The target is a UDP-N-acetylglucosamine kinase from Erysipelotrichia. The site lies across helices and neighbouring loops, where exposed hydrophobic side chains are interspersed with charged ones.

Target sequence: MQRLIIITGDLAAGKSTLAAALSEKLHIPFITKDRLKEIACDIIGFHSRLENRLLSENAVSSMIYFFEQAAKVGQDLIMEANFRSVELLQLKTLADENFYRVVLVVLTGEVNLLYQRYIDRLPSRHIAHQALPLERSFEEFATYIDELRREQLIFTPHEIDMSELDEEEVVNQALDIIYRELGQ

Starting design, a minibinder of 92 residues: SDLVNSEDDAEDLALLEMYEKQLEAIKKLIRNQNKAMKKFYDEHLPGDGDDEEAYDEYEKMYEKKLKLQKEYVDVALKYNETKERIEKRRRQ

Computed backbone of the complex, before any changes:
Amino acid sequence: MQRLIIITGDLAAGKSTLAAALSEKLHIPFITKDRLKEIACDIIGFHSRLENRLLSENAVSSMIYFFEQAAKVGQDLIMEANFRSVELLQLKTLADENFYRVVLVVLTGEVNLLYQRYIDRLPSRHIAHQALPLERSFEEFATYIDELRREQLIFTPHEIDMSELDEEEVVNQALDIIYRELGQ
Amino acid sequence: SDLVNSEDDAEDLALLEMYEKQLEAIKKLIRNQNKAMKKFYDEHLPGDGDDEEAYDEYEKMYEKKLKLQKEYVDVALKYNETKERIEKRRRQ
């Protein structure tokens, strides 16, 4: 059975770095929301918070369309985003219909650490990821993290807390989860 | 054991049919909401983004869509749980 690896979790936790490393080590292609959103933003732009959200919806919808096509040819795939429950439900439907084995990895961290990473990276982040207003207070950030964490995950979650781990340790924990759940 | 499972299956199959109807109804509401939002956007929002009242109204329409999507997920989870319960009984 083909493998679908879903990476989701906290803002600023390093999900895209993990996805890229897993793709290299497992030889499985990956697709990420952030990169698709950046491409769309560079061509179309946005002028409001609402338009920025529509770019996000377009990015995730495009990812789901790509998985649908990959499933027709039995291609393994890694998908990374802050997925909403309705999007995860769509992925579950497609995966079940095409006999995929699925692992959901949830990358989390201490909120204070995540906030510091978020603030430190604002000057160098792609404009697509700088919400309006451009900065959030810690309280606003923590509220947003709480909202993300309340999303129903549809699949059994396998959490990795990155707070005291380096990138290699996070990748190794993810590989251990994938091997345990999907075999080999 | 088969007689008991048959009655439990009948109840759960009735629940699946009910949930399927609910899911279809909510899906239609979401489609209608998307259509209403697109129409509103096309009529009131293209351009410089200087109509704050129109953007506020669109935000409210978007929040209604999110609520409908949450309702869809809630019912879908109940559907899946009921289906799994039937499958588990049939394996025993």

All structures and effects on binding described here are computed, and none has been tested by experiment.

The starting design meets the target through its second helix. Binder Tyr55 and Tyr58 rest against target Leu50, and binder Tyr62 lies along target Arg53. Binder Glu59 and Lys65 form salt bridges with target Arg53 and Glu57, respectively. Farther along, binder Gln69 hydrogen-bonds to target Arg84, while binder Tyr72, Val73 and Ala76 cover a patch formed by target Ser85, Val86 and Leu89. Each step makes replacements in the best binder so far, called the parent, and is compared with it.

The first step changes tyrosine 62 to lysine and glutamine 69 to aspartate, and the design ranks far lower. It cannot be placed reliably on the target, so its new contacts are unknown. Lysine would put a positive charge where the ring meets target Arg53, and aspartate may be too short to reproduce glutamine's contacts with target Arg84 and Val86. Either replacement could be responsible, and neither is kept.

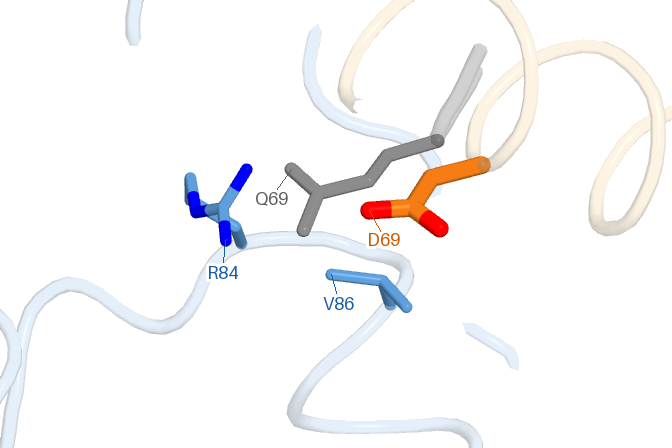
Glutamine 69 to aspartate, with the old side chain in gray, the new one in orange, and target Arg84 and Val86 in blue. These views use one predicted model apiece and draw its polar contacts as dashes; only those that persist from model to model count as bonds in the text.

Changing glutamine 69 to glutamate together with leucine 77 to isoleucine is predicted to strengthen binding greatly. Glutamate has the reach of glutamine and stays against target Val86, but its charge turns the hydrogen bond with target Arg84 into a salt bridge. Two turns along the helix, Leu77 only grazes target Gln152 and Ile154, whereas Ile77 settles against Ile154. Elsewhere, binder Tyr41 in the first helix gains contact with target Leu50, and binder Lys65 loses its salt bridge to target Glu57. Both replacements plausibly help, though this step cannot separate them. The design becomes the parent.

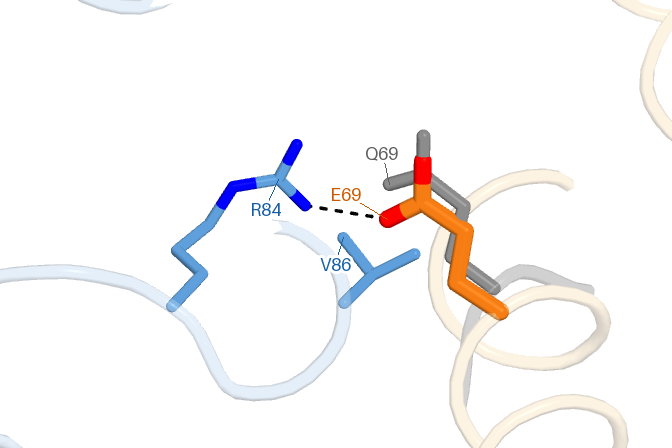
Glutamine 69 to glutamate, beside target Arg84 and Val86.

Tyrosine 62 to glutamine ranks lower than this parent and is dropped. The tyrosine ring lies against target Arg53, while glutamine makes only marginal contact with target Arg53 and Glu57. An aromatic face suits the flat, positively charged end of an arginine, and a smaller, flexible amide is probably a poor substitute.

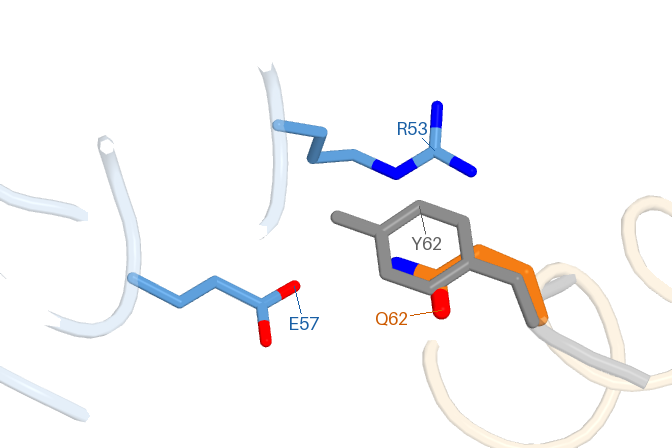
Tyrosine 62 to glutamine, with target Arg53 and Glu57.

The next step, asparagine 80 to arginine, is predicted to weaken binding. Asn80, farther along the second helix, scarcely reaches target Leu89 and Lys92. Arginine extends far enough to lie against Lys92 and hydrogen-bond to target Thr93, but it also brings its positive charge close to that of the lysine. Repulsion appears to outweigh the added contact, and the parent stands.

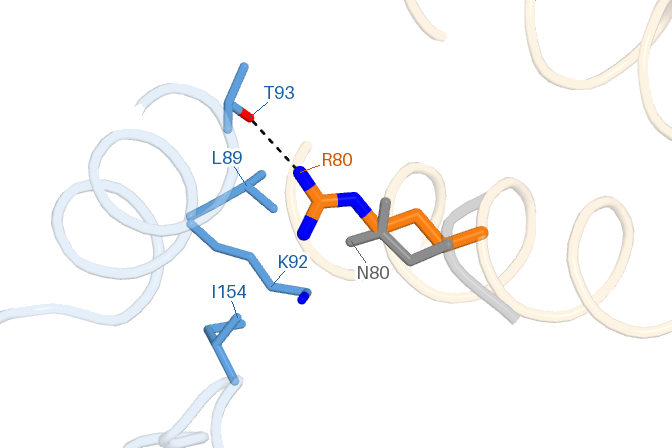
Asparagine 80 to arginine, among target Leu89, Lys92, Thr93 and Ile154.

With tyrosine 58 to histidine and valine 73 to glutamine, the design ranks far lower. In the parent, Tyr58 covers target Leu50, and Val73 sits against target Ser85, Val86 and Leu89. The variant yields no dependable model of the complex. Both replacements put more polar groups opposite largely hydrophobic surfaces, which may explain the loss, but their separate effects are unknown. Both are discarded.

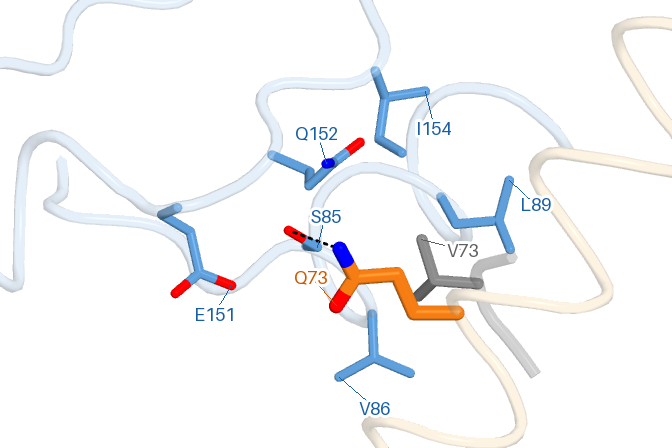
Valine 73 to glutamine, with nearby target residues including Ser85, Val86 and Leu89.

Glutamate 69 to leucine is predicted to weaken binding sharply. Glu69 pairs with target Arg84 and touches target Val86, whereas the leucine variant has no trustworthy bound arrangement. Leucine might suit the valine, but it cannot pair with the arginine. This suggests that the salt bridge matters, and glutamate stays.

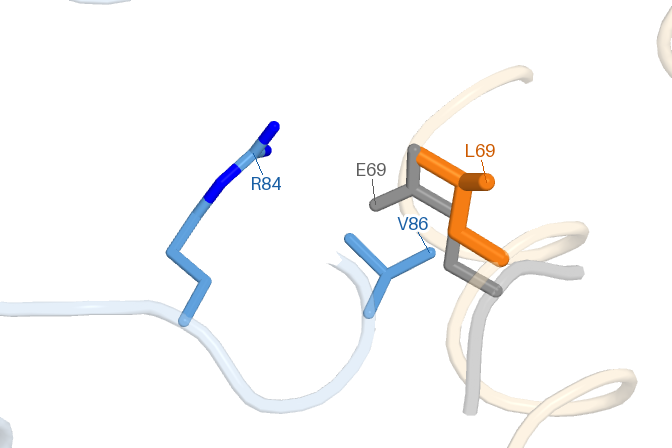
Glutamate 69 to leucine, near target Arg84 and Val86.

Changing alanine 76 to glycine gives a design that ranks higher and becomes the parent. The alanine methyl group rests on target Leu89, and glycine retains only a trace of that contact. The contacts do not explain the gain, especially since glycine usually makes a helix less stable.

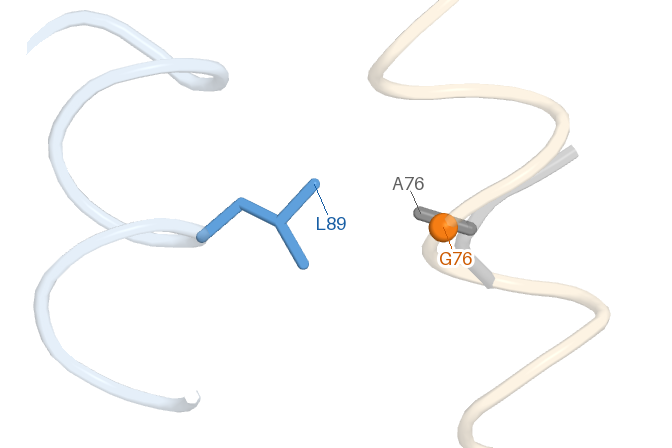
Alanine 76 to glycine, opposite target Leu89.

Glutamate 81 to alanine leaves the ranking essentially unchanged. Although this position is on the second helix, neither side chain makes lasting contact with the target, so removing the charge probably matters little to the interface. The parent is retained.

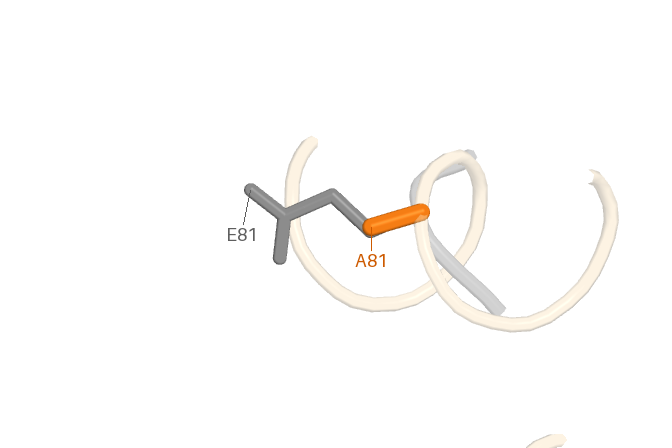
Glutamate 81 to alanine, with no target residue close enough to be drawn.

Asparagine 80 to phenylalanine is predicted to strengthen binding. In the current parent, Asn80 contacts only target Lys92, whereas the ring spreads across target Leu89, Lys92, Thr93 and Asp96. Phenylalanine can cover the leucine and the hydrocarbon portions of its polar neighbours without the positive charge that arginine brings, which is the likely source of the gain. The improvement comes even though binder Glu87 now lies near the similarly charged target Asp96. Phe80 is carried forward.

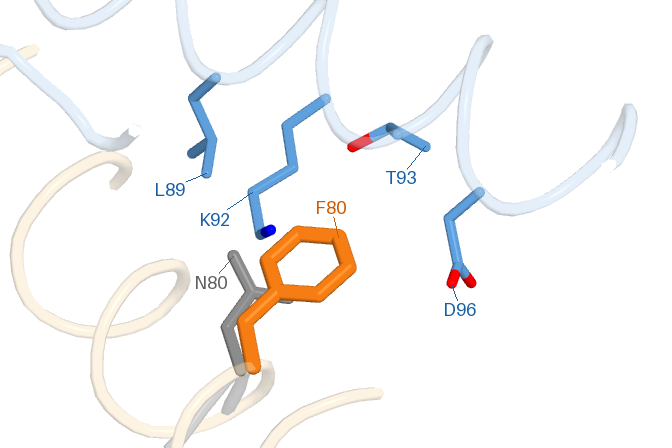
Asparagine 80 to phenylalanine, with target Leu89, Lys92, Thr93 and Asp96.

Aspartate 74 to serine ranks about level with the new parent. Asp74, on the second helix, only brushes target Gln152, and serine has no persistent target contact. Such a peripheral interaction seems to contribute little, and the replacement is not adopted.

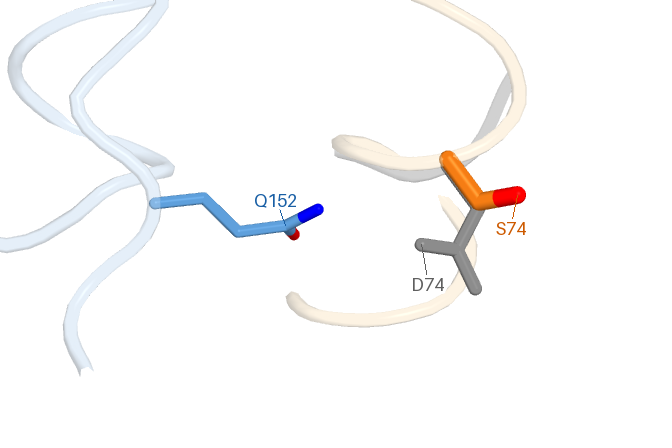
Aspartate 74 to serine, near target Gln152.

In a binder loop, glycine 49 to arginine has no appreciable effect on predicted binding. Glycine makes no sustained contact, while arginine reaches target His47, lying against it and forming a hydrogen bond. The cost of ordering a long side chain on a loop may offset this new interaction. The parent keeps its glycine.

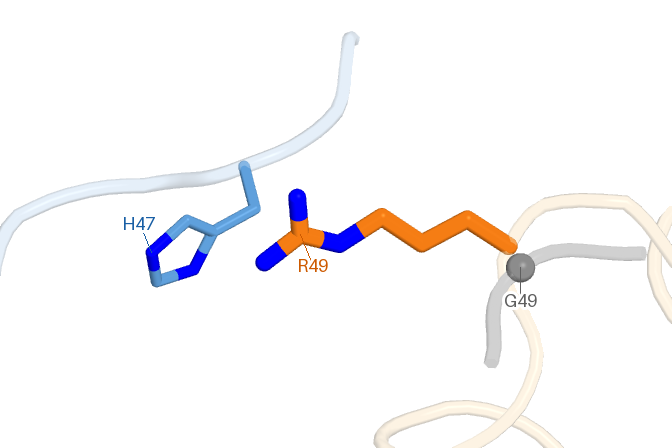
Glycine 49 to arginine, beside target His47.

A change of valine 73 to phenylalanine ranks lower. Valine fits against target Ser85 and Val86. The ring keeps Ser85 and reaches target Leu89 and Gln152, but gives up Val86. A compact side chain seems to fit this part of the interface better than a bulky one, even when both are hydrophobic, and valine remains.

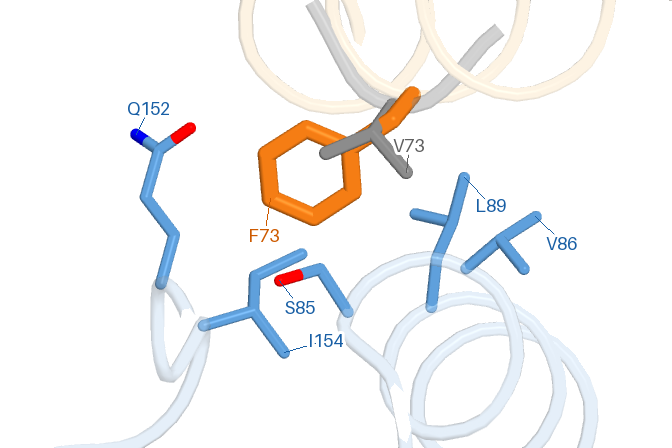
Valine 73 to phenylalanine, among target Ser85, Val86, Leu89, Gln152 and Ile154.

Glutamate 69 to alanine is predicted to weaken binding and is not kept. Alanine still touches target Val86, but the salt bridge to target Arg84 is gone. Together with the leucine result, this supports the inference that nonpolar contact alone cannot replace a carboxylate that reaches the arginine.

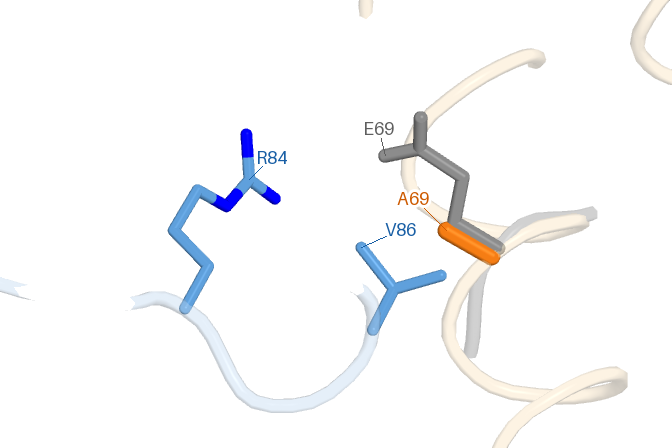
Glutamate 69 to alanine, with target Arg84 and Val86.

After phenylalanine 80 to lysine, the design ranks far lower. Of the broad patch covered by the ring, lysine contacts only target Lys92, which carries the same charge. Nearby, binder Lys83 loses a salt bridge to target Asp96, although binder Glu87 also ceases to crowd that aspartate. At the other end of the interface, binder Tyr41 shifts from target Leu50 to Glu51, and binder Tyr62 gains contact and a hydrogen bond with target Glu57. Lost packing is the likely main cost, and the result agrees with the arginine step in disfavouring positive charge here. Phe80 stays.

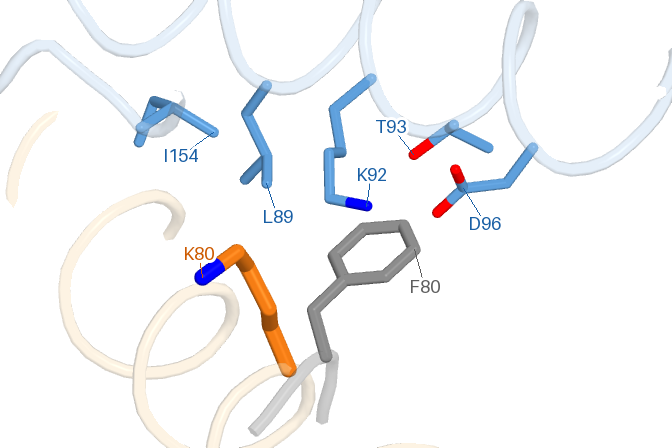
Phenylalanine 80 to lysine, among target Leu89, Lys92, Thr93, Asp96 and Ile154.

Isoleucine 77 to methionine makes little difference to the ranking. Both side chains lie against target Ile154, suggesting that this hydrophobic contact accepts either a branched or a flexible shape. The parent keeps isoleucine.

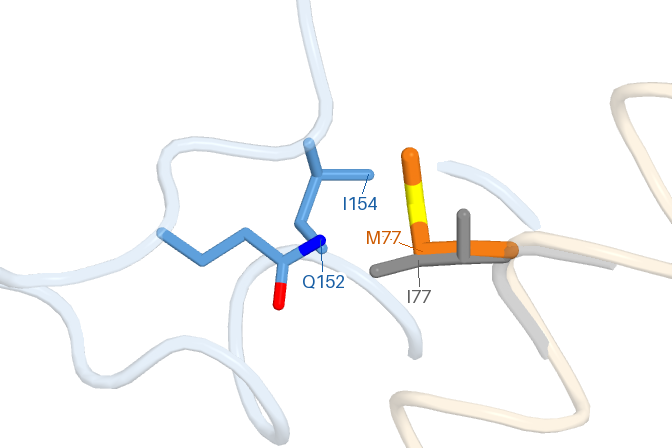
Isoleucine 77 to methionine, near target Gln152 and Ile154.

With tyrosine 55 to phenylalanine, predicted binding stays about the same. Either ring, early in the second helix, rests on target Leu50, so the tyrosine hydroxyl appears dispensable. The replacement is not carried forward.

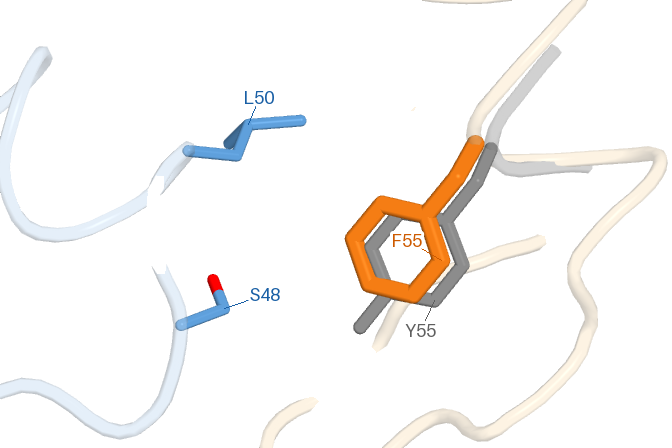
Tyrosine 55 to phenylalanine, beside target Ser48 and Leu50.

The best design overall combines glutamine 69 to glutamate, alanine 76 to glycine, leucine 77 to isoleucine and asparagine 80 to phenylalanine. It ranks far higher than the starting design, and its interface is modelled with confidence.

Final design: SDLVNSEDDAEDLALLEMYEKQLEAIKKLIRNQNKAMKKFYDEHLPGDGDDEEAYDEYEKMYEKKLKLEKEYVDVGIKYFETKERIEKRRRQ

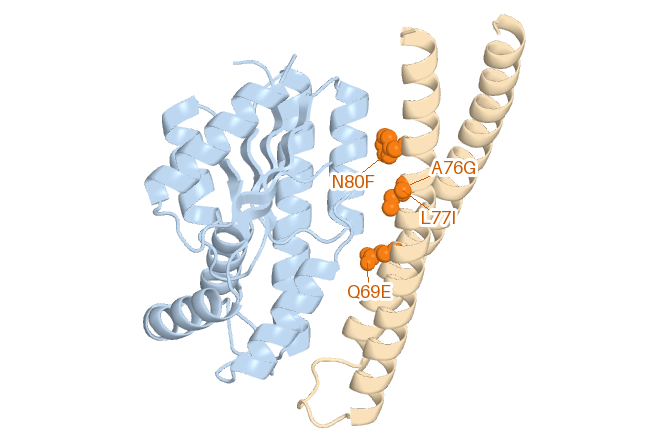
The whole final complex, with the target in pale blue, the binder in pale orange and the side chains that differ from the start as orange spheres.

For this target, the predictions favor a long helix that covers the hydrophobic patches and pairs with the charges beside them. The clearest preferences on the binder are glutamate at position 69 to reach target Arg84, phenylalanine at 80 to cover the surface around target Leu89 and Lys92, and an aromatic ring at 62 against target Arg53. A compact hydrophobic residue suits position 73, and either isoleucine or methionine at 77 serves against target Ile154. Glycine is preferred to alanine at 76, for reasons that remain unclear.

In the final model, binder rings at 41, 55 and 58 gather around target Leu50, and binder Tyr72 covers target Leu89. Binder Glu59, Lys65, Lys83 and Glu84 pair with target Arg53, Glu57, Asp96 and Lys92, respectively, though no step tests these bridges individually. The replacements tried at binder positions 49, 74 and 81 offer no predicted gain. The predictions favor avoiding positive charge at 80, nonpolar residues at 69, a bulky ring at 73 and loss of the ring at 62.